The target was a DUF951 domain-containing protein from Streptococcaceae. Its binding site spanned several strands and their neighbouring loops.

Target sequence: MESYDLGNFVEMKKPHACKIKSTGKHANRFEITRLGADIKLRCSNCEHEIMMSRWEFERKMKKIL

Starting antibody Fv: VH: EVQLVQSGAEVKKPGSSVKVSCKASGGVSRTYGASWVRQAPGQGLEWMGVIYPIVDLINYAQKFQGRVTITADESTSTAYMELSSLRSEDTAVYYCARKVRLRSSRKIQDYWGQGTLVTVSS VL: NFMLTQPHSVSESPGKTVTISCTRSSGSIEDKYVQWYQQRPGSAPTTVIYDNDQRPSGVPDRFSGSIDSSSNSASLTISGLKTEDEADYYCQSLDASTKDKVFGGGTKLTVL

Computed backbone of the complex, before any changes:
Amino acid sequence: MESYDLGNFVEMKKPHACKIKSTGKHANRFEITRLGADIKLRCSNCEHEIMMSRWEFERKMKKIL
Amino acid sequence: EVQLVQSGAEVKKPGSSVKVSCKASGGVSRTYGASWVRQAPGQGLEWMGVIYPIVDLINYAQKFQGRVTITADESTSTAYMELSSLRSEDTAVYYCARKVRLRSSRKIQDYWGQGTLVTVSS
Amino acid sequence: NFMLTQPHSVSESPGKTVTISCTRSSGSIEDKYVQWYQQRPGSAPTTVIYDNDQRPSGVPDRFSGSIDSSSNSASLTISGLKTEDEADYYCQSLDASTKDKVFGGGTKLTVL
Repeated sequence: MESYDLGNFVEMKKPHACKIKSTGKHANRFEITRLGADIKLRCSNCEHEIMMSRWEFERKMKKIL
Repeated sequence: EVQLVQSGAEVKKPGSSVKVSCKASGGVSRTYGASWVRQAPGQGLEWMGVIYPIVDLINYAQKFQGRVTITADESTSTAYMELSSLRSEDTAVYYCARKVRLRSSRKIQDYWGQGTLVTVSS
Repeated sequence: NFMLTQPHSVSESPGKTVTISCTRSSGSIEDKYVQWYQQRPGSAPTTVIYDNDQRPSGVPDRFSGSIDSSSNSASLTISGLKTEDEADYYCQSLDASTKDKVFGGGTKLTVL
């Protein structure tokens, strides 16, 4: 697992409902905005936030950008 | 010191286009894209659009859809905004704003360019 | 689509505290983060608050941001007011439906 820190952008394995206007694709790239026991991710397109455990994040994350 | 340096003032005729640049330098380890905001004389701030290449994101304000093109060259840390079919009400100062990672603290925060005056007159 | 409404002007004396409001016309102020920008006369804006209540490096702790759900508003509070705080202040938030970033109309702060 490549290391990650606050402010890194990550691609998640599954997109969420939000669509990017310029591509028409569902957004799947997030900014790490909190890094503790839990991780908070913010969608770069709509600013929706997701919180999950570090363990869950590492299983669901596709790559660090 | 972090600086966002924009290209110089321009005087344009109606119907023409203008392209403004915004280069990040000094104390910057990474840039994450650029937002463009304009301000007509005596008026407030008006958002024009954003590019975030790292997340494949470009969004333009509905008002400017079809007239604005925002691009970025990550190798030179330079973002660009081009506005076409200029008219007198496009006379404004055009600002870039960018998230940058500071080399010293590794924090990410917003910086603004100095602004570029574009005057559209016959 | 929504608007962010700010008072046109506010004034207060040095050393005092001022609060500038930013009221969202439709949908919840809590939906998306609010940013605050300071623009001194003749200068580019600078970010003084991001993500509702966070200060960028270099912004004094006398600047604070808050959200009031009951009035559907954000507030910028400046304590220990200094003459260099005389500026225009803008709030901003994202419209999730259009993906436009919406600015408030701006507030001129006068320090007398």

All structures and binding effects described here were computed, not measured. Numbering runs sequentially along each chain, with no antibody scheme. Antibody residues are marked VH or VL, and unmarked residues belong to the target.

In the starting model, VH CDR-H2 covered a patch formed by F9, L65, R29 and S44. VL CDR-L3 lay against K21 and the N45 to E47 stretch, while VL Y33 and VL D51 met the charged surface around E49 and R42. This antibody was the first baseline. Each design was built on the current baseline and compared with it.

Design 1 was VH Y32->I/VH V55->D/VH N59->S/VL K32->L. VH Y32 had rested on F9, and VH V55 on F9, R29 and S44. VH N59 had grazed K21 and N45, and VL K32 had hydrogen-bonded to the C46 backbone. The mutations yielded a binder predicted to grip far less firmly, and were discarded. No reliable binding pose emerged. Burying an acid beside F9 may have been costly, but no single mutation could be blamed.

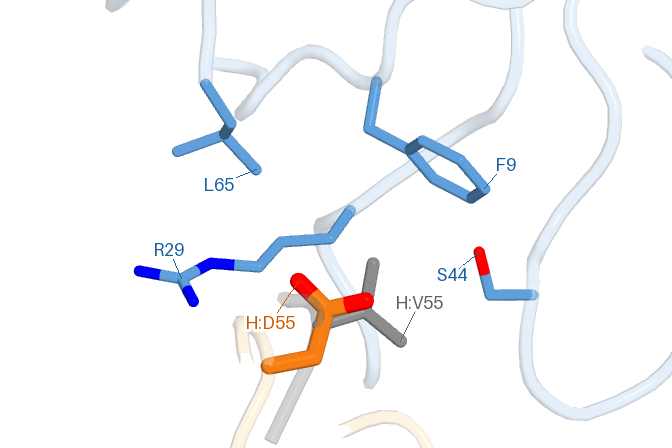
VH V55->D is overlaid on the baseline pose, with the old side chain gray, the new one orange, and target residues F9, R29, S44 and L65 blue. Throughout, dashed lines are the polar contacts of just the one model drawn; the discussion ignores those that don't recur across predictions.

Design 2 paired VH V55->I/VH K99->R. The valine had sat on the F9 patch, while the lysine had formed a salt bridge with E31 close to the positive R42. The pair raised predicted affinity and entered the baseline. VH I55 kept the valine's partners, and VH R99 made no lasting target contact. Fuller hydrophobic packing, less repulsion from R42, or both may have outweighed the lost salt bridge.

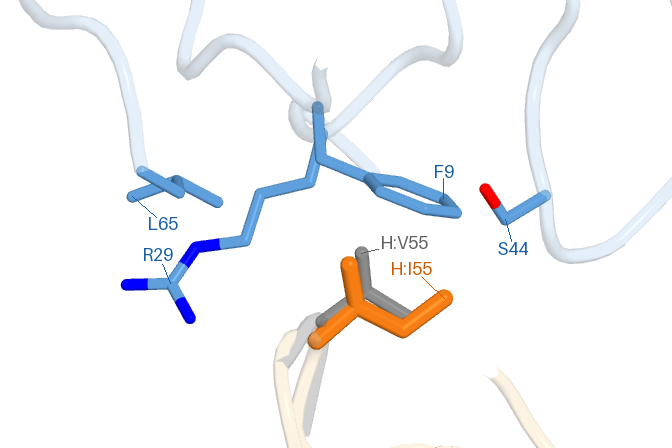
VH V55->I is shown with F9, R29, S44 and L65.

Design 3 introduced VL L94->F/VL T98->I in CDR-L3. The leucine had lain against C46 and E47, and the threonine's backbone had hydrogen-bonded to K21. As a result of these mutations, much predicted affinity was lost, and neither was kept. VL F94 retained the leucine's partners, but VL I98 only brushed K21. VL K32 lost its bond to C46, and VH I54 left F9, suggesting that the added bulk shifted the antibody.

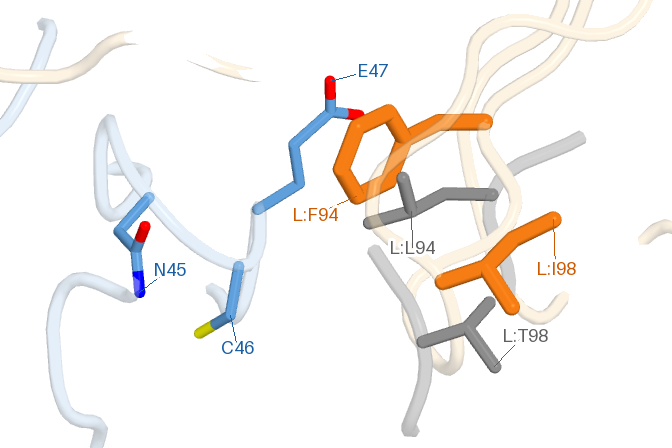
VL L94->F/VL T98->I is shown with N45, C46 and E47.

Design 4 combined VH I55->Q/VH I58->Y/VH R106->N/VL L94->N. VH I55 had covered the F9 patch, and the VH I58 backbone had bonded to S22. VH R106 had paired with D5 and leaned on L6, while VL L94 had contacted C46 and E47. The resulting binder was predicted to hold far less firmly and was dropped. Its placement was uncertain, though removing a salt bridge and hydrophobic packing together was a plausible cause.

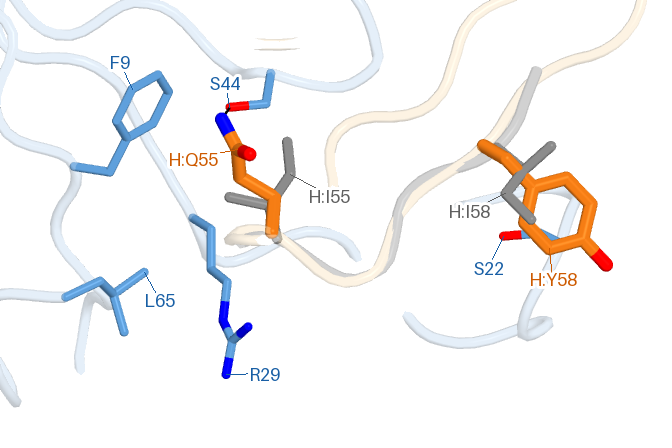
VH I55->Q/VH I58->Y is shown with F9, S22, R29, S44 and L65.

Design 5 was VH Y32->L/VH Y52->L/VH N59->E/VL K32->Y. In the baseline, VH Y32 touched F9, VH Y52 skimmed S44, VH N59 hydrogen-bonded to N45, and VL K32 engaged C46 and E47. This set sharply lowered computed affinity, so the baseline stood. Neither leucine held a contact, and VL Y32 only grazed C46 and E47. VH E59 bonded to the K21 and S22 backbones, but other residues' packing on S44 and N45 disappeared, apparently a poor exchange.

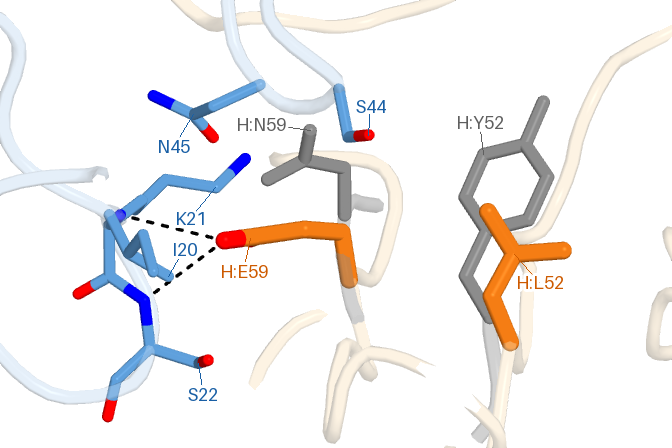
VH N59->E/VH Y52->L is shown with I20, K21, S22, S44 and N45.

Design 6 made VH I55->Q alone, where isoleucine had contacted F9, R29 and S44. Predicted affinity was neither appreciably gained nor lost, and isoleucine stayed. Glutamine preserved that packing and added a hydrogen bond to S44, perhaps offsetting the cost of burying its amide. This mutation alone therefore seemed unlikely to explain design 4.

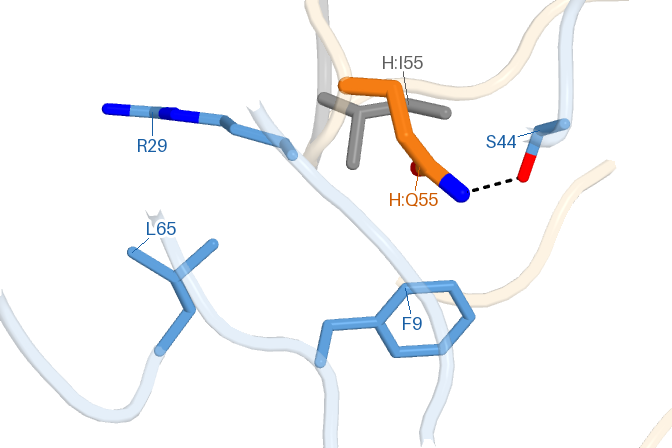
VH I55->Q is shown with F9, R29, S44 and L65.

Design 7 carried VH Y32->V/VH I55->E/VL K32->S/VL Y33->A. Both VH residues had touched F9, and VL K32 had engaged C46 and E47. VL Y33 had lain against R42 and E49, hydrogen-bonding to the latter. The mutations gave a far weaker predicted grip and were set aside. The model found no dependable pose. Shortening several contact residues while placing an acid near F9 probably left too little support.

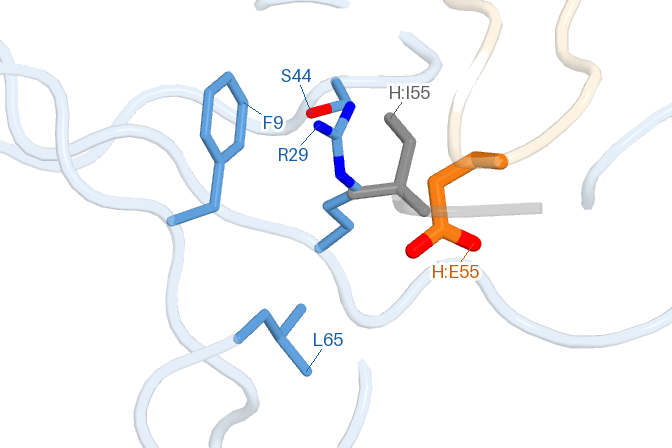
VH I55->E is shown with F9, R29, S44 and L65.

Design 8 placed VH Y52->D/VH N59->D in CDR-H2, where the tyrosine had skimmed S44 and the asparagine had bonded to N45. This greatly lowered modelled affinity and was not retained. VH D52 found no stable partner, while VH D59 and VL D100 formed salt bridges with K21. However, VH I54 left F9 and L65, and VH I55 left S44. The new charge pairs apparently could not replace that packing.

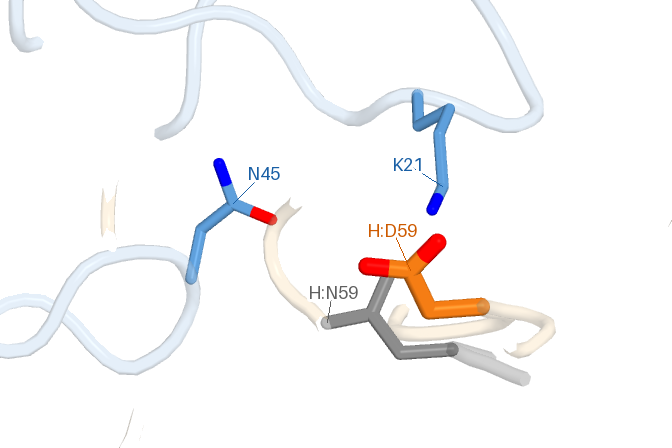
VH N59->D is shown with K21 and N45.

Design 9 isolated VL K32->Y in CDR-L1. The lysine had hydrogen-bonded to the C46 backbone and rested against E47. Much predicted affinity was lost as a result, so lysine remained. Tyrosine lost the bond and scarcely reached E47. VL K101 paired with E47, but VH R99 approached the like-charged R42. A rigid ring probably could not reproduce lysine's flexible reach to the backbone.

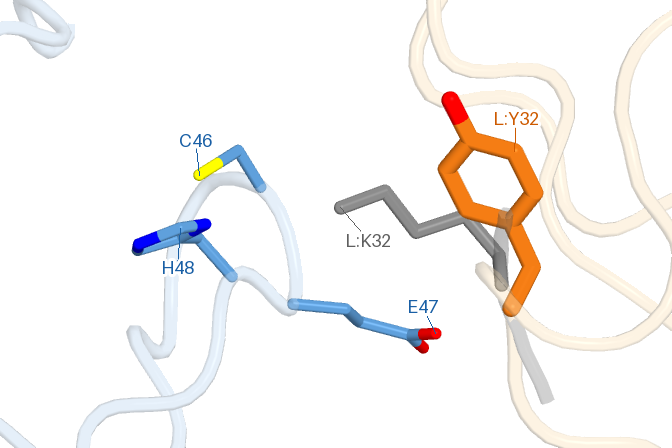
VL K32->Y is shown with C46, E47 and H48.

Design 10 joined VH Y32->V/VL K99->E. The tyrosine had contacted F9, and the lysine N45 and C46. This yielded a binder expected to grip less firmly, leaving the baseline unchanged. VL E99 hydrogen-bonded to N45 and the K21 backbone, but VH V32 made no persistent contact, and CDR-H2 lost packing on F9, S44 and N45. Again, new polar bonds seemed not to repay lost packing.

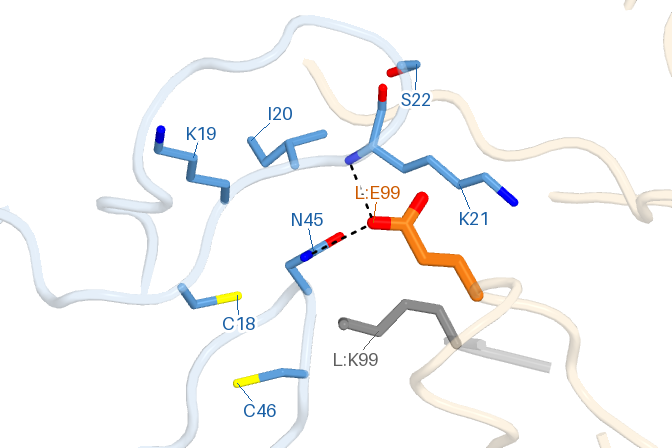
VL K99->E is shown with C18, K19, I20, K21, S22, N45 and C46.

Design 11 made only VH N59->Y, replacing the asparagine that had bonded to N45. It lowered predicted affinity steeply and was rejected. With no trustworthy pose, contacts could not explain the drop, although the ring may have been too large for the space beside K21 and N45.

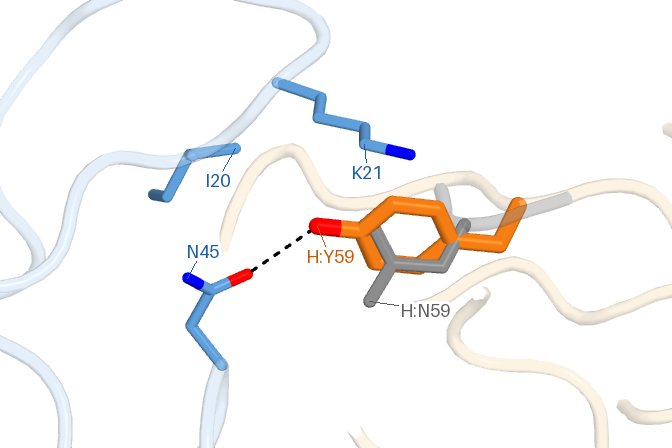
VH N59->Y is shown with I20, K21 and N45.

Design 12 isolated VH I55->E, where isoleucine had met F9, R29 and S44. A great deal of computed affinity was lost, and isoleucine was kept. No convincing pose emerged, despite the positive R29 nearby. Because the similarly sized glutamine had been tolerated, the likely problem was stripping water from a negative charge beside F9.

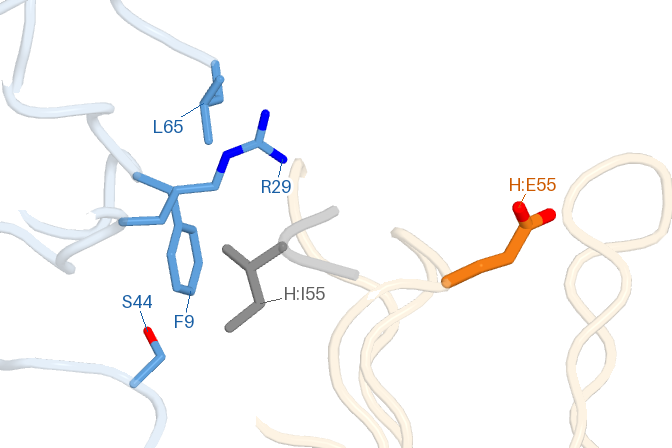
VH I55->E is overlaid on the baseline pose with F9, R29, S44 and L65.

Design 13 paired VH N59->Y/VL T98->D. The asparagine had bonded to N45, and the threonine's backbone to K21. The pair produced a far looser predicted grip and was discarded. The binding geometry was unresolved. Since VH N59->Y had done similar damage alone, the aspartate's own effect remained unknown.

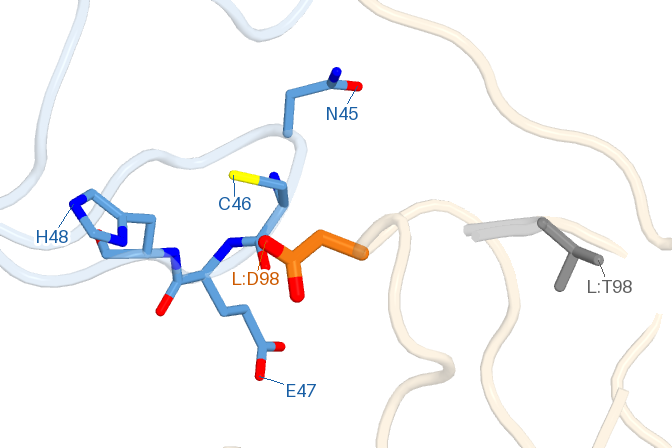
VL T98->D is overlaid on the baseline pose with N45, C46, E47 and H48.

Design 14 combined VH T31->S/VH L57->Y/VH R101->L/VL K99->L. VH T31 had lacked a regular partner, while VH L57 had contacted I20, S44 and N45. VH R101 had touched L6 and paired with E31, and VL K99 had lain on N45 and C46. The set raised predicted affinity and was carried forward whole.

VH Y57 packed against I20 and N45 and hydrogen-bonded to N45, while VL L99 covered K21, N45 and C46. VH S31 stayed free, and VH L101 only brushed L6 and G7. VH N59 and the VH Y60 backbone gained bonds to K21, although VH I55 left S44. Adding hydrogen bonds while keeping these loops covered may have helped, but the individual contributions could not be separated.

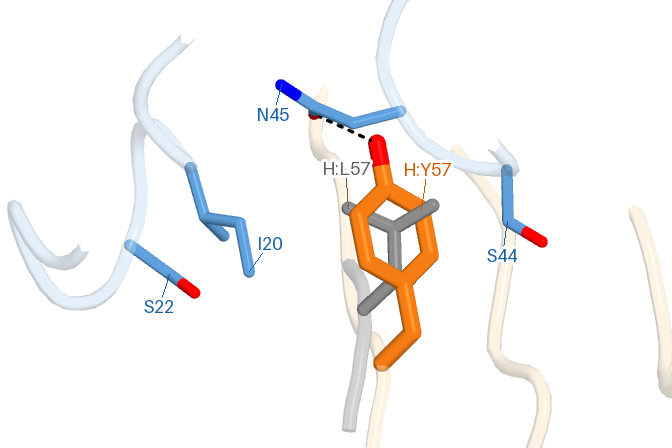
VH L57->Y is shown with I20, S22, S44 and N45.

Design 15 made VL Y33->K in CDR-L1. The tyrosine had packed against R42, E47 and E49, hydrogen-bonding to E49 and, through its backbone, to E47. Predicted affinity was gained as a result, and the mutation joined the baseline. Lysine traded those contacts for a salt bridge with E49. VH I55 reached L65 and VH L101 settled on L6, while VH Y32 left G7. A better charge match probably contributed, perhaps along with the altered packing.

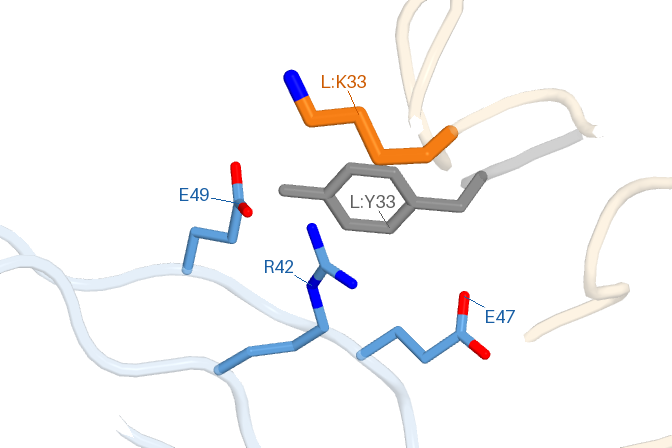
VL Y33->K is shown with R42, E47 and E49.

Design 15 was the best overall, with a confidently modelled interface and far better predicted binding than the starting antibody. It carried VH T31->S/VH V55->I/VH L57->Y/VH K99->R/VH R101->L/VL Y33->K/VL K99->L.

Final sequence: VH: EVQLVQSGAEVKKPGSSVKVSCKASGGVSRSYGASWVRQAPGQGLEWMGVIYPIIDYINYAQKFQGRVTITADESTSTAYMELSSLRSEDTAVYYCARRVLLRSSRKIQDYWGQGTLVTVSS VL: NFMLTQPHSVSESPGKTVTISCTRSSGSIEDKKVQWYQQRPGSAPTTVIYDNDQRPSGVPDRFSGSIDSSSNSASLTISGLKTEDEADYYCQSLDASTLDKVFGGGTKLTVL

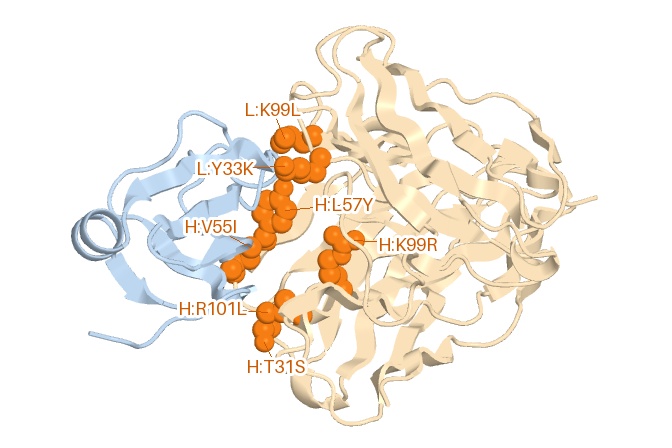
The final complex is shown with the target pale blue, the antibody pale orange, and side chains that differ from the start as orange spheres.

For this target, the predictions favored hydrophobic side chains at VH 54 and VH 55 over F9 and L65, with neutral glutamine tolerated at VH 55. Around K21 and N45, they favored a compact hydrogen-bonding asparagine at VH 59 and, as part of a combined change, tyrosine at VH 57 and leucine at VL 99. VL L94 and the flexible VL K32 held C46 and E47. Complementary charges completed the interface: VL K33 with E49, VL D51 with R42, VL D100 with K21, and VH R103 and VH R106 with D5.

The predictions argued against an acid at VH 55 and against tyrosine at VH 59 or VL 32. Replacing VH Y32, VL L94 or VL T98 also fared poorly, though these were only changed alongside other mutations. More generally, designs that pulled VH I54 off F9 were disfavored, even when they gained salt bridges or hydrogen bonds elsewhere.